Mutating a nanobody against a Hydrogenobaculum peroxiredoxin

The starting design was a nanobody that sat with its three CDR loops against a patch of helices, loops and a short strand on its target, a peroxiredoxin family protein from an unclassified Hydrogenobaculum. Every structure and binding effect described here was computed, not measured.

The target's sequence: MGKLAFVISTQVHEKIQLAAMMASIHATVGGEVLFFVSMNGVLAFQKGKELKDRIIPEGEFSKLMLSKNVPNFINILKQIKMLGDVKIYACSMAMDVLGWHMEDLEEGLFDDVIGLTSFFDMAEDAKIIFV

The starting nanobody: QVQLQESGGGLVQAGGSLRLSCAASGRPFFDISLGWFRQAPGKEREFVTAISYGSGRTNYADSVKGRFTISRDNAKNTAYLQMNSLKPEDTAVYYCAGDFDFRRGKPERVRYWGQGTQVTVSS

Structure prediction before any mutation:
Amino acid sequence: MGKLAFVISTQVHEKIQLAAMMASIHATVGGEVLFFVSMNGVLAFQKGKELKDRIIPEGEFSKLMLSKNVPNFINILKQIKMLGDVKIYACSMAMDVLGWHMEDLEEGLFDDVIGLTSFFDMAEDAKIIFV
Amino acid sequence: QVQLQESGGGLVQAGGSLRLSCAASGRPFFDISLGWFRQAPGKEREFVTAISYGSGRTNYADSVKGRFTISRDNAKNTAYLQMNSLKPEDTAVYYCAGDFDFRRGKPERVRYWGQGTQVTVSS
Repeated sequence: MGKLAFVISTQVHEKIQLAAMMASIHATVGGEVLFFVSMNGVLAFQKGKELKDRIIPEGEFSKLMLSKNVPNFINILKQIKMLGDVKIYACSMAMDVLGWHMEDLEEGLFDDVIGLTSFFDMAEDAKIIFV
Repeated sequence: QVQLQESGGGLVQAGGSLRLSCAASGRPFFDISLGWFRQAPGKEREFVTAISYGSGRTNYADSVKGRFTISRDNAKNTAYLQMNSLKPEDTAVYYCAGDFDFRRGKPERVRYWGQGTQVTVSS
């Protein structure tokens, strides 16, 4: 299986949710998945906040997903990280701008804080999906 | 593949100066932190200094503040460590380090290590 690399730059609920669903499918069939979370995307993973308080809806679909108890992207990512080859990294520049460290992020989800240089080193030969 | 190569180590008398270089290859390093750790015989590898991405902010171990200066030249993909007023206790193998939290010098969180260069300060 090939490698997929997701660059998450947005706090938008619907977009992160779909990216997590795509990653889940790829990981389930034995593919490698890499996440690089930067910019406003980092805010969606802040520890100690309820999901509704750390995402921005793109439209009405966000409310519909929440009202129907659709599995949220945090739970999807934690599950596939346990079951498949999934690595999740936060952008060092974004973390520095926020004054954050690993403990400020969702527990048990992030593997490390890295720069884009290191991300591209890991994502060599990956298909890159910008979200 | 990212690689780090140190140079500039050697023997120097106490009170002297040395300048270490860390040349990075494989990919540009302007968006990640660079720094230096050192390991004396029989001791754990310890943080010396770091500089953030860009031409950025610096962090120094208390034992080297005022004597050591870290800088970077992103065009040459190189970090420098100017070591002045050297003391015998500065004797160690100095390792260049890349992509770690420059605000917290934790060796277990360093992604890239150089191979080390020996600095020996004689009394």

Residues are numbered sequentially along each chain, not by an antibody scheme. In CDR1, Arg27 formed salt bridges with the target's Asp121 and Glu124, while Pro28, Phe29, Asp31 and Ile32 lay along the target from Gly115 to Thr117. From CDR2, Tyr53 and Arg57 converged on target Asp96. CDR3 spanned the site, from the target's His101 and Glu103 to its Asp112, Ser118 and Asp121.

The first step, Y112F in CDR3, ranked worse than the start. The binder's Tyr112 had hydrogen bonded to target Ser118 and Asp121, and the phenylalanine variant could not be placed with confidence. Since the two side chains differ only by a hydroxyl, those bonds probably mattered.

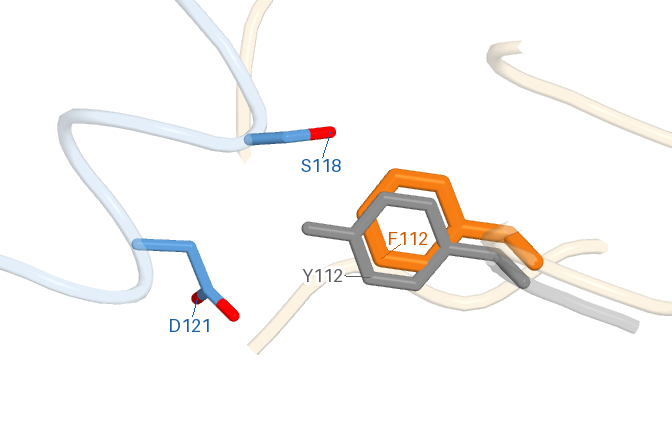
Y112F beside target Ser118 and Asp121, with the old side chain in gray, the new one in orange and the target's residues in blue. Each close-up shows one of several predicted models, with close polar atoms joined by dashes; the discussion ignores those that don't recur across predictions.

Next came D31W/R111K, and computed binding went up. In CDR1, Asp31 had hydrogen bonded to target Leu116 and Thr117; tryptophan gave up those bonds and lay against Met93 and Leu116, nonpolar partners that suit a large ring. In CDR3, Lys111 kept arginine's salt bridge to target Asp112, exchanged contact with Met122 for Ile114, and bonded to the backbone of Val113. The binder's Ile32 also reached target Thr117. Either mutation could have supplied the gain, and both were carried forward.

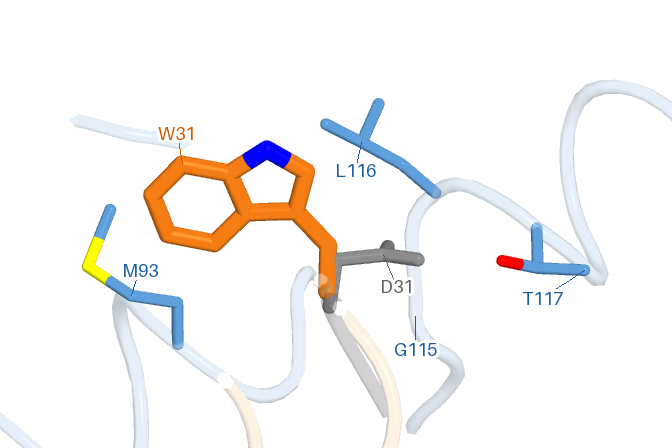
D31W with target Met93, Gly115, Leu116 and Thr117.

F102M/R109A, both in CDR3, ranked far worse than this new best design. Phe102 had rested against target Asp96, and Arg109 had formed a salt bridge with target Asp112. No reliable pose emerged, and the step could not separate the loss of the ring from the loss of the charge.

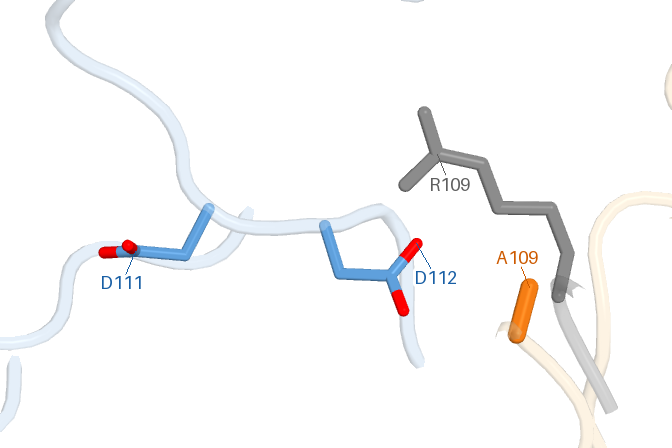
R109A with target Asp111 and Asp112.

R109S, made alone, was predicted to be strongly deleterious. Serine is too short and lacks the charge to reproduce the bridge to target Asp112, and the nanobody's placement became uncertain. This suggested that losing Arg109 might have been enough to account for the previous result too.

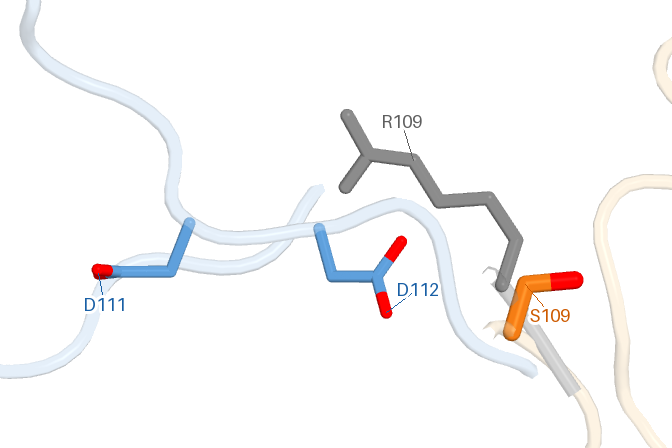
R109S near target Asp111 and Asp112.

With I32A in CDR1, the design ranked better. Isoleucine had pressed against target Gly115 and Thr117, whereas alanine only grazed them. Elsewhere, the binder's Asp99 and Arg103 gained hydrogen bonds to the backbone of target Ser118 and Met95, respectively. Some contacts disappeared: Trp31 with target Met93, Asp99 with target Ile114, and Lys111 with the backbone of target Val113. Perhaps the smaller side chain let the loops settle more comfortably on the target's backbone. I32A joined D31W/R111K in the best design so far.

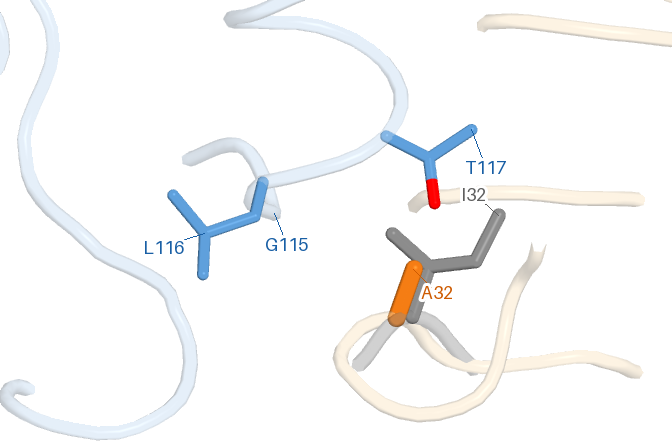
I32A with target Gly115, Leu116 and Thr117.

Y53I in CDR2 sent computed binding down sharply. Tyrosine had lain against target Met93 and Asp96 and hydrogen bonded to the latter. Isoleucine offers neither a flat ring nor a hydroxyl, which may be why the variant had no dependable pose.

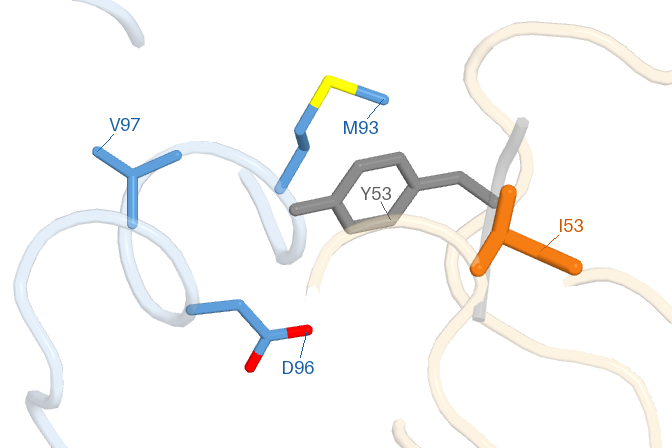
Y53I with target Met93, Asp96 and Val97.

The CDR3 pair F102I/R103S was far inferior by the score. Ile102 made no lasting contact where phenylalanine had met target Asp96. Arg103 had bonded to the backbone of target Met95 and Trp100 and leaned on Asp96 and His101; serine managed only a hydrogen bond to His101, while the binder's Arg104 lost its own bond to that residue. Added packing by the binder's Trp31, Asp99 and Tyr112 did not compensate. The smaller side chains probably lacked reach, though neither could be blamed individually.

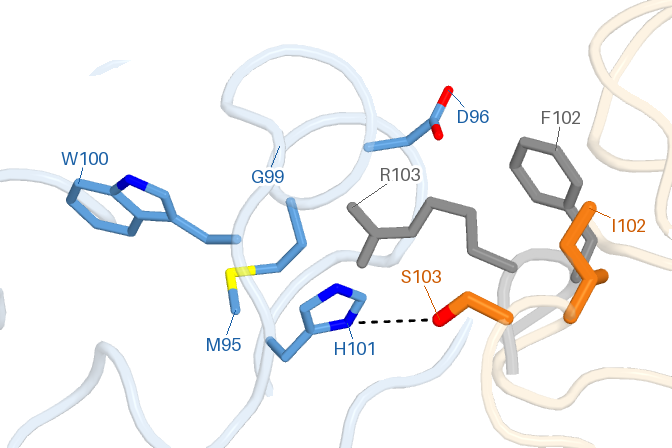
F102I/R103S with target Met95, Asp96, Gly99, Trp100 and His101.

R104K/K111H, also in CDR3, was predicted to be neutral. Lys104 preserved the salt bridge to target Glu103 and the packing on His101, though not the hydrogen bond to it. His111 stayed against target Ile114 and met Asp112 with a hydrogen bond in place of a salt bridge. Keeping the same partners plausibly explained the tie, and the best design so far was retained.

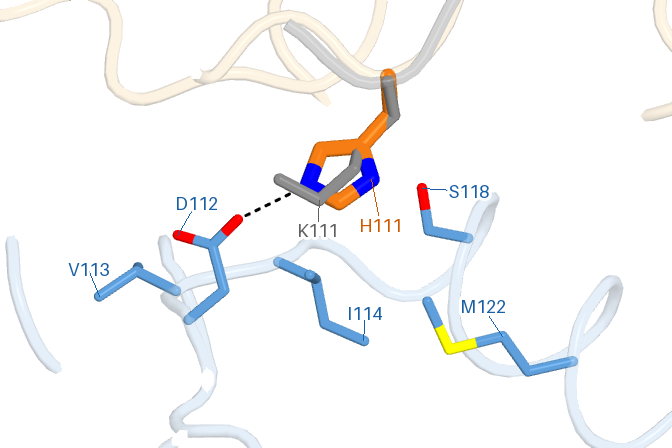
K111H with target Asp112, Val113, Ile114, Ser118 and Met122.

The step D101E/Y112G gave what was expected to be a much weaker binder. In CDR3, Asp101 had hydrogen bonded to target His101, and Tyr112 to target Asp121. Glutamate sets its charge farther out, while glycine removes the side chain and loosens the backbone. Either might have contributed, and the modelled complex was too uncertain to say more.

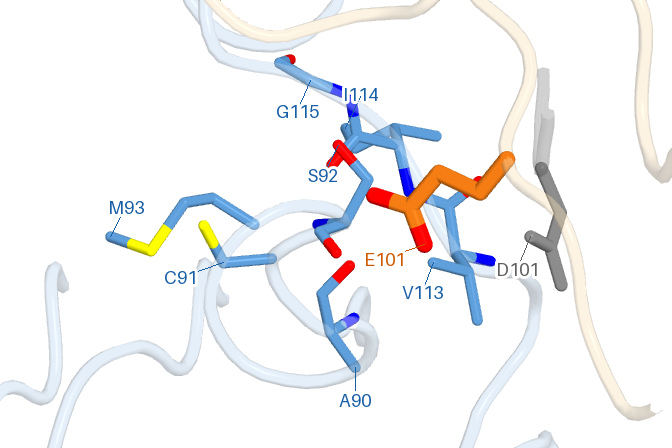
D101E laid onto the earlier design's pose, with target Ala90 to Met93 and Val113 to Gly115.

Back in CDR1, F29Y ranked far worse. Phe29 had sat against target Thr117, and adding just a hydroxyl left the nanobody without a convincing placement. There may have been no room for a polar tip, but the original contact alone did not explain so large an effect.

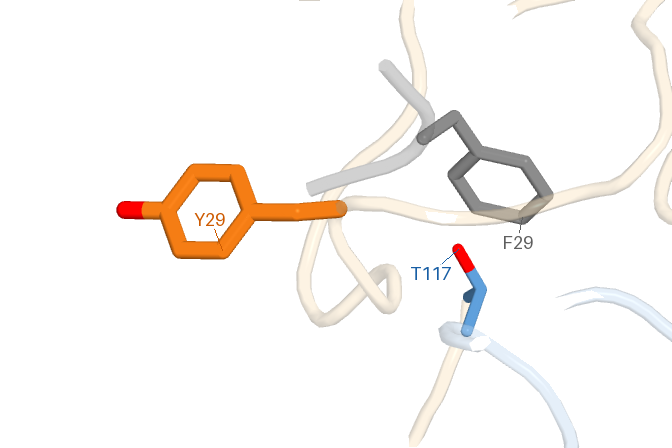
F29Y laid onto the earlier design's pose, beside target Thr117.

With F29I/R104K, computed binding fell steeply. No trustworthy pose showed what became of Phe29's contact with target Thr117, or Arg104's with target His101 and Glu103. Lys104 had been tolerated earlier, albeit in a different pair, so suspicion fell mainly on Ile29. Taken with the tyrosine result, this hinted that position 29 needed phenylalanine's particular shape.

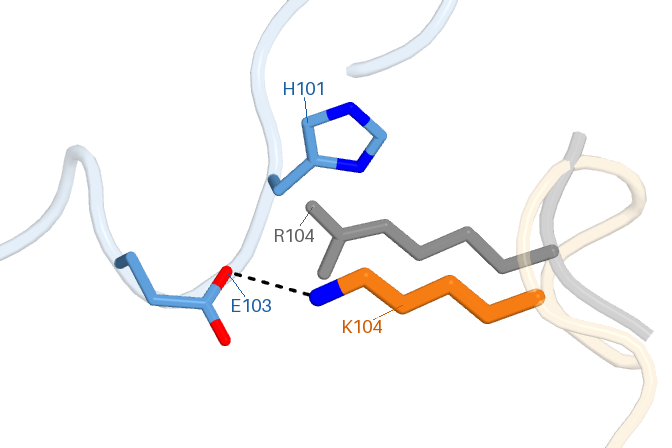
R104K with target His101 and Glu103.

Y112H was inferior by the score to the best design so far. Tyrosine's hydrogen bond to target Asp121 gave way to one from histidine to Ser118, and the binder's Asp99 regained contact with target Ile114. As with phenylalanine, the likely shortcoming was the lack of a donor long enough to reach Asp121.

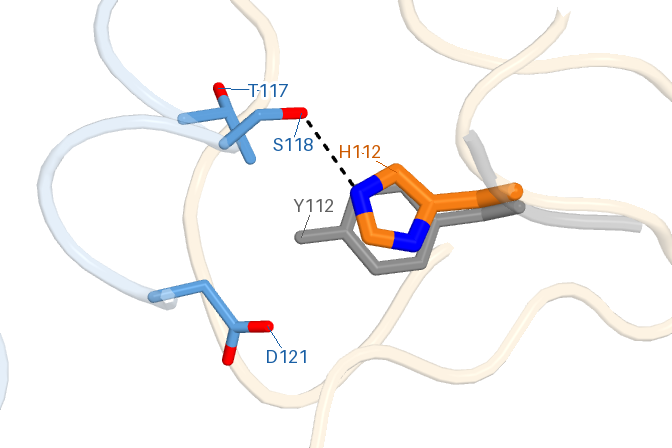
Y112H with target Thr117, Ser118 and Asp121.

D99K, near the base of CDR3, was predicted to be highly deleterious. Asp99 had hydrogen bonded to the backbone of target Gly115 and Ser118 and to the Ser118 side chain, near the start of a helix. Such places expose backbone NH groups and tend to welcome a carboxylate. Lysine is longer and oppositely charged, which may explain why no clear binding arrangement was found.

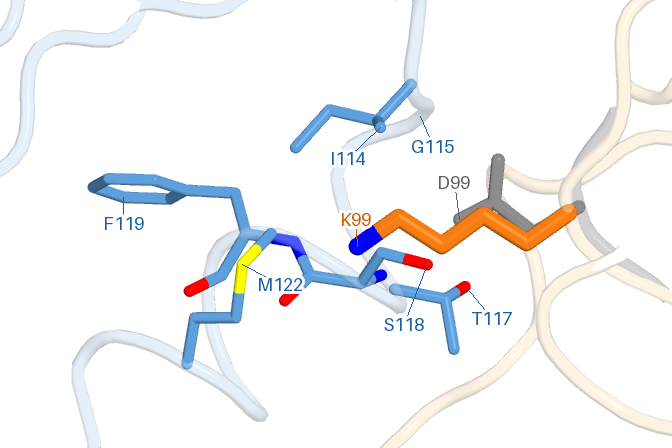
D99K laid onto the earlier design's pose, with target Ile114, Gly115, Thr117, Ser118, Phe119 and Met122.

F102M/Y112D ranked far below the best design so far. The binder's Phe102 had touched target Asp96 and its Tyr112 had bonded to target Asp121, but the variant could not be positioned reliably. It lost both rings and may have brought a negative charge near Asp121, although the share of each mutation remained unknown.

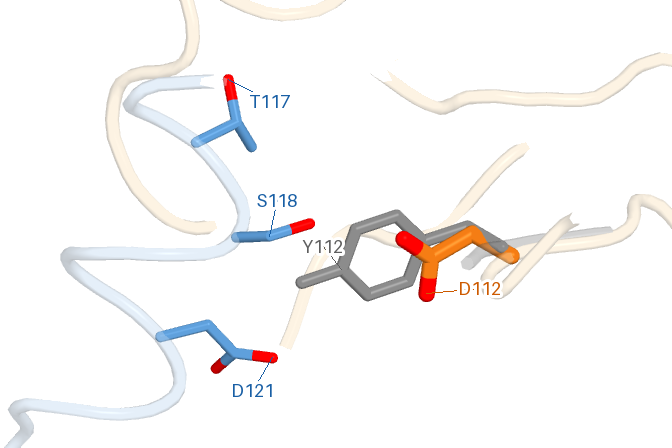
Y112D laid onto the earlier design's pose, with target Thr117, Ser118 and Asp121.

For F102K/R103H, the prediction was a much weaker binder. The original pair had covered target Asp96, with arginine extending to the backbone of Met95 and Trp100. The replacements yielded no secure pose. Lysine might seem a natural partner for Asp96, but any attraction apparently failed to offset the missing ring, histidine's shorter reach, or both.

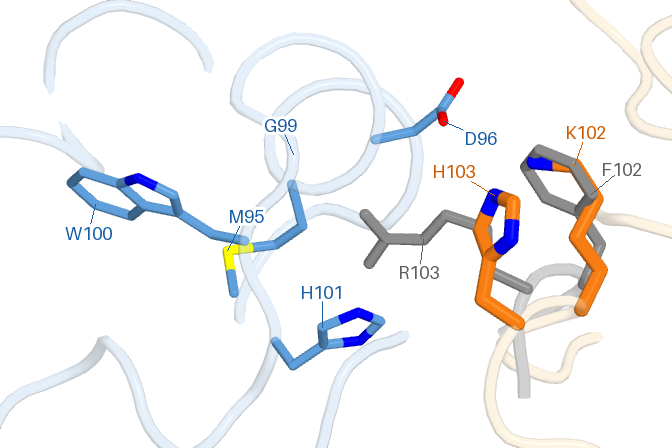
F102K/R103H laid onto the earlier design's pose, with target Met95, Asp96, Gly99, Trp100 and His101.

D99T lowered computed binding greatly. Threonine is small and can hydrogen bond, yet no credible pose showed it taking over aspartate's bonds to target Gly115 and Ser118. That pointed to the carboxylate itself as the important feature, beyond size or polarity.

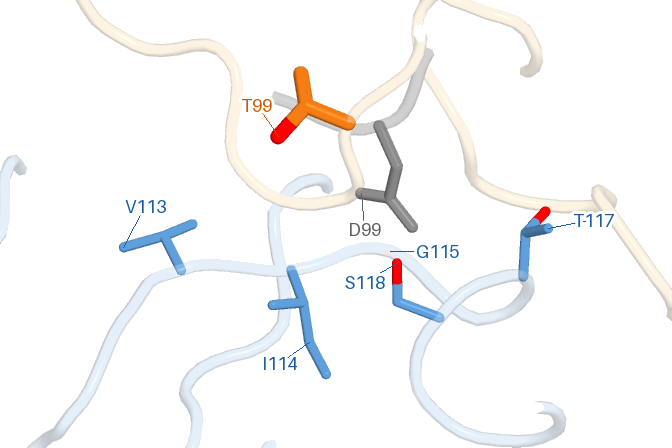
D99T laid onto the earlier design's pose, with target Val113, Ile114, Gly115, Thr117 and Ser118.

The pair D99F/R104Y ranked far worse. Phenylalanine's side chain cannot hydrogen bond to target Gly115 or Ser118, tyrosine cannot form Arg104's salt bridge with target Glu103, and the complex was left poorly defined. Judging from the single mutations at position 99, losing the aspartate could have sufficed, so little could be learned about Tyr104.

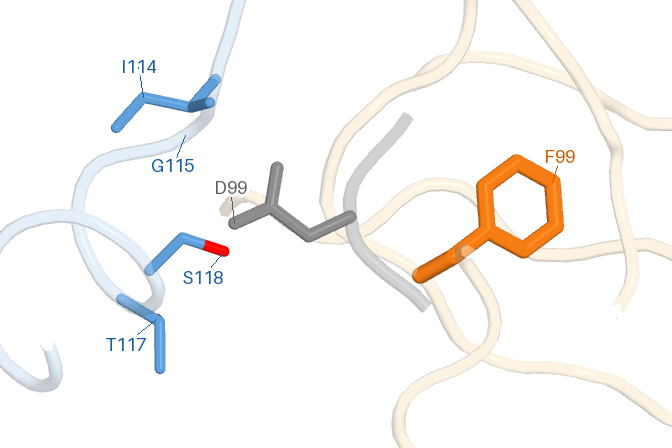
D99F with target Ile114, Gly115, Thr117 and Ser118.

The best design overall carried D31W/I32A/R111K. It ranked far better than the start, and its interface was predicted with moderate confidence.

Its sequence: QVQLQESGGGLVQAGGSLRLSCAASGRPFFWASLGWFRQAPGKEREFVTAISYGSGRTNYADSVKGRFTISRDNAKNTAYLQMNSLKPEDTAVYYCAGDFDFRRGKPERVKYWGQGTQVTVSS

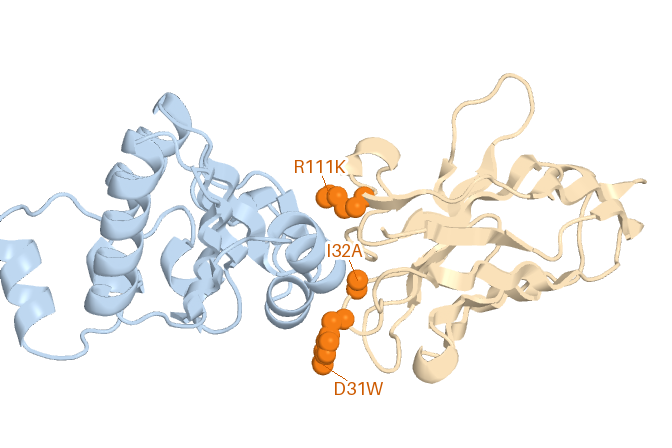
The whole final complex, with the target in pale blue, the binder in pale orange and the side chains of D31W/I32A/R111K as orange spheres.

What, then, did this target want from a binder? The predictions favored an aspartate at binder position 99 to meet target Gly115 and Ser118, and long, positively charged side chains facing the target's acids. Arg109, opposite target Asp112, had the most direct support among these. Arg27, opposite target Asp121 and Glu124, and Arg57, opposite target Asp96, fitted the pattern but were never mutated. Binder positions 104 and 111 showed some latitude, accepting lysine and histidine together while still engaging target Glu103 and Asp112.

The predictions also favored particular aromatic residues on the binder: Phe29 against target Thr117, and tyrosines at 53 and 112 to hydrogen bond with target Asp96 and Asp121. Phe102 and Arg103 appeared worth keeping over the target's Met95 to His101 stretch, though they were changed only in double mutants. In CDR1, the preferred arrangement was a small alanine at 32 beside a tryptophan at 31 resting on target Leu116, with the tryptophan's credit shared with Lys111. The changes to avoid, by these predictions, were removing the carboxylate at 99, trading Arg109 for a short neutral residue, and altering the rings at 29, 53 and 112, where at 29 and 112 even a hydroxyl's difference lowered computed binding.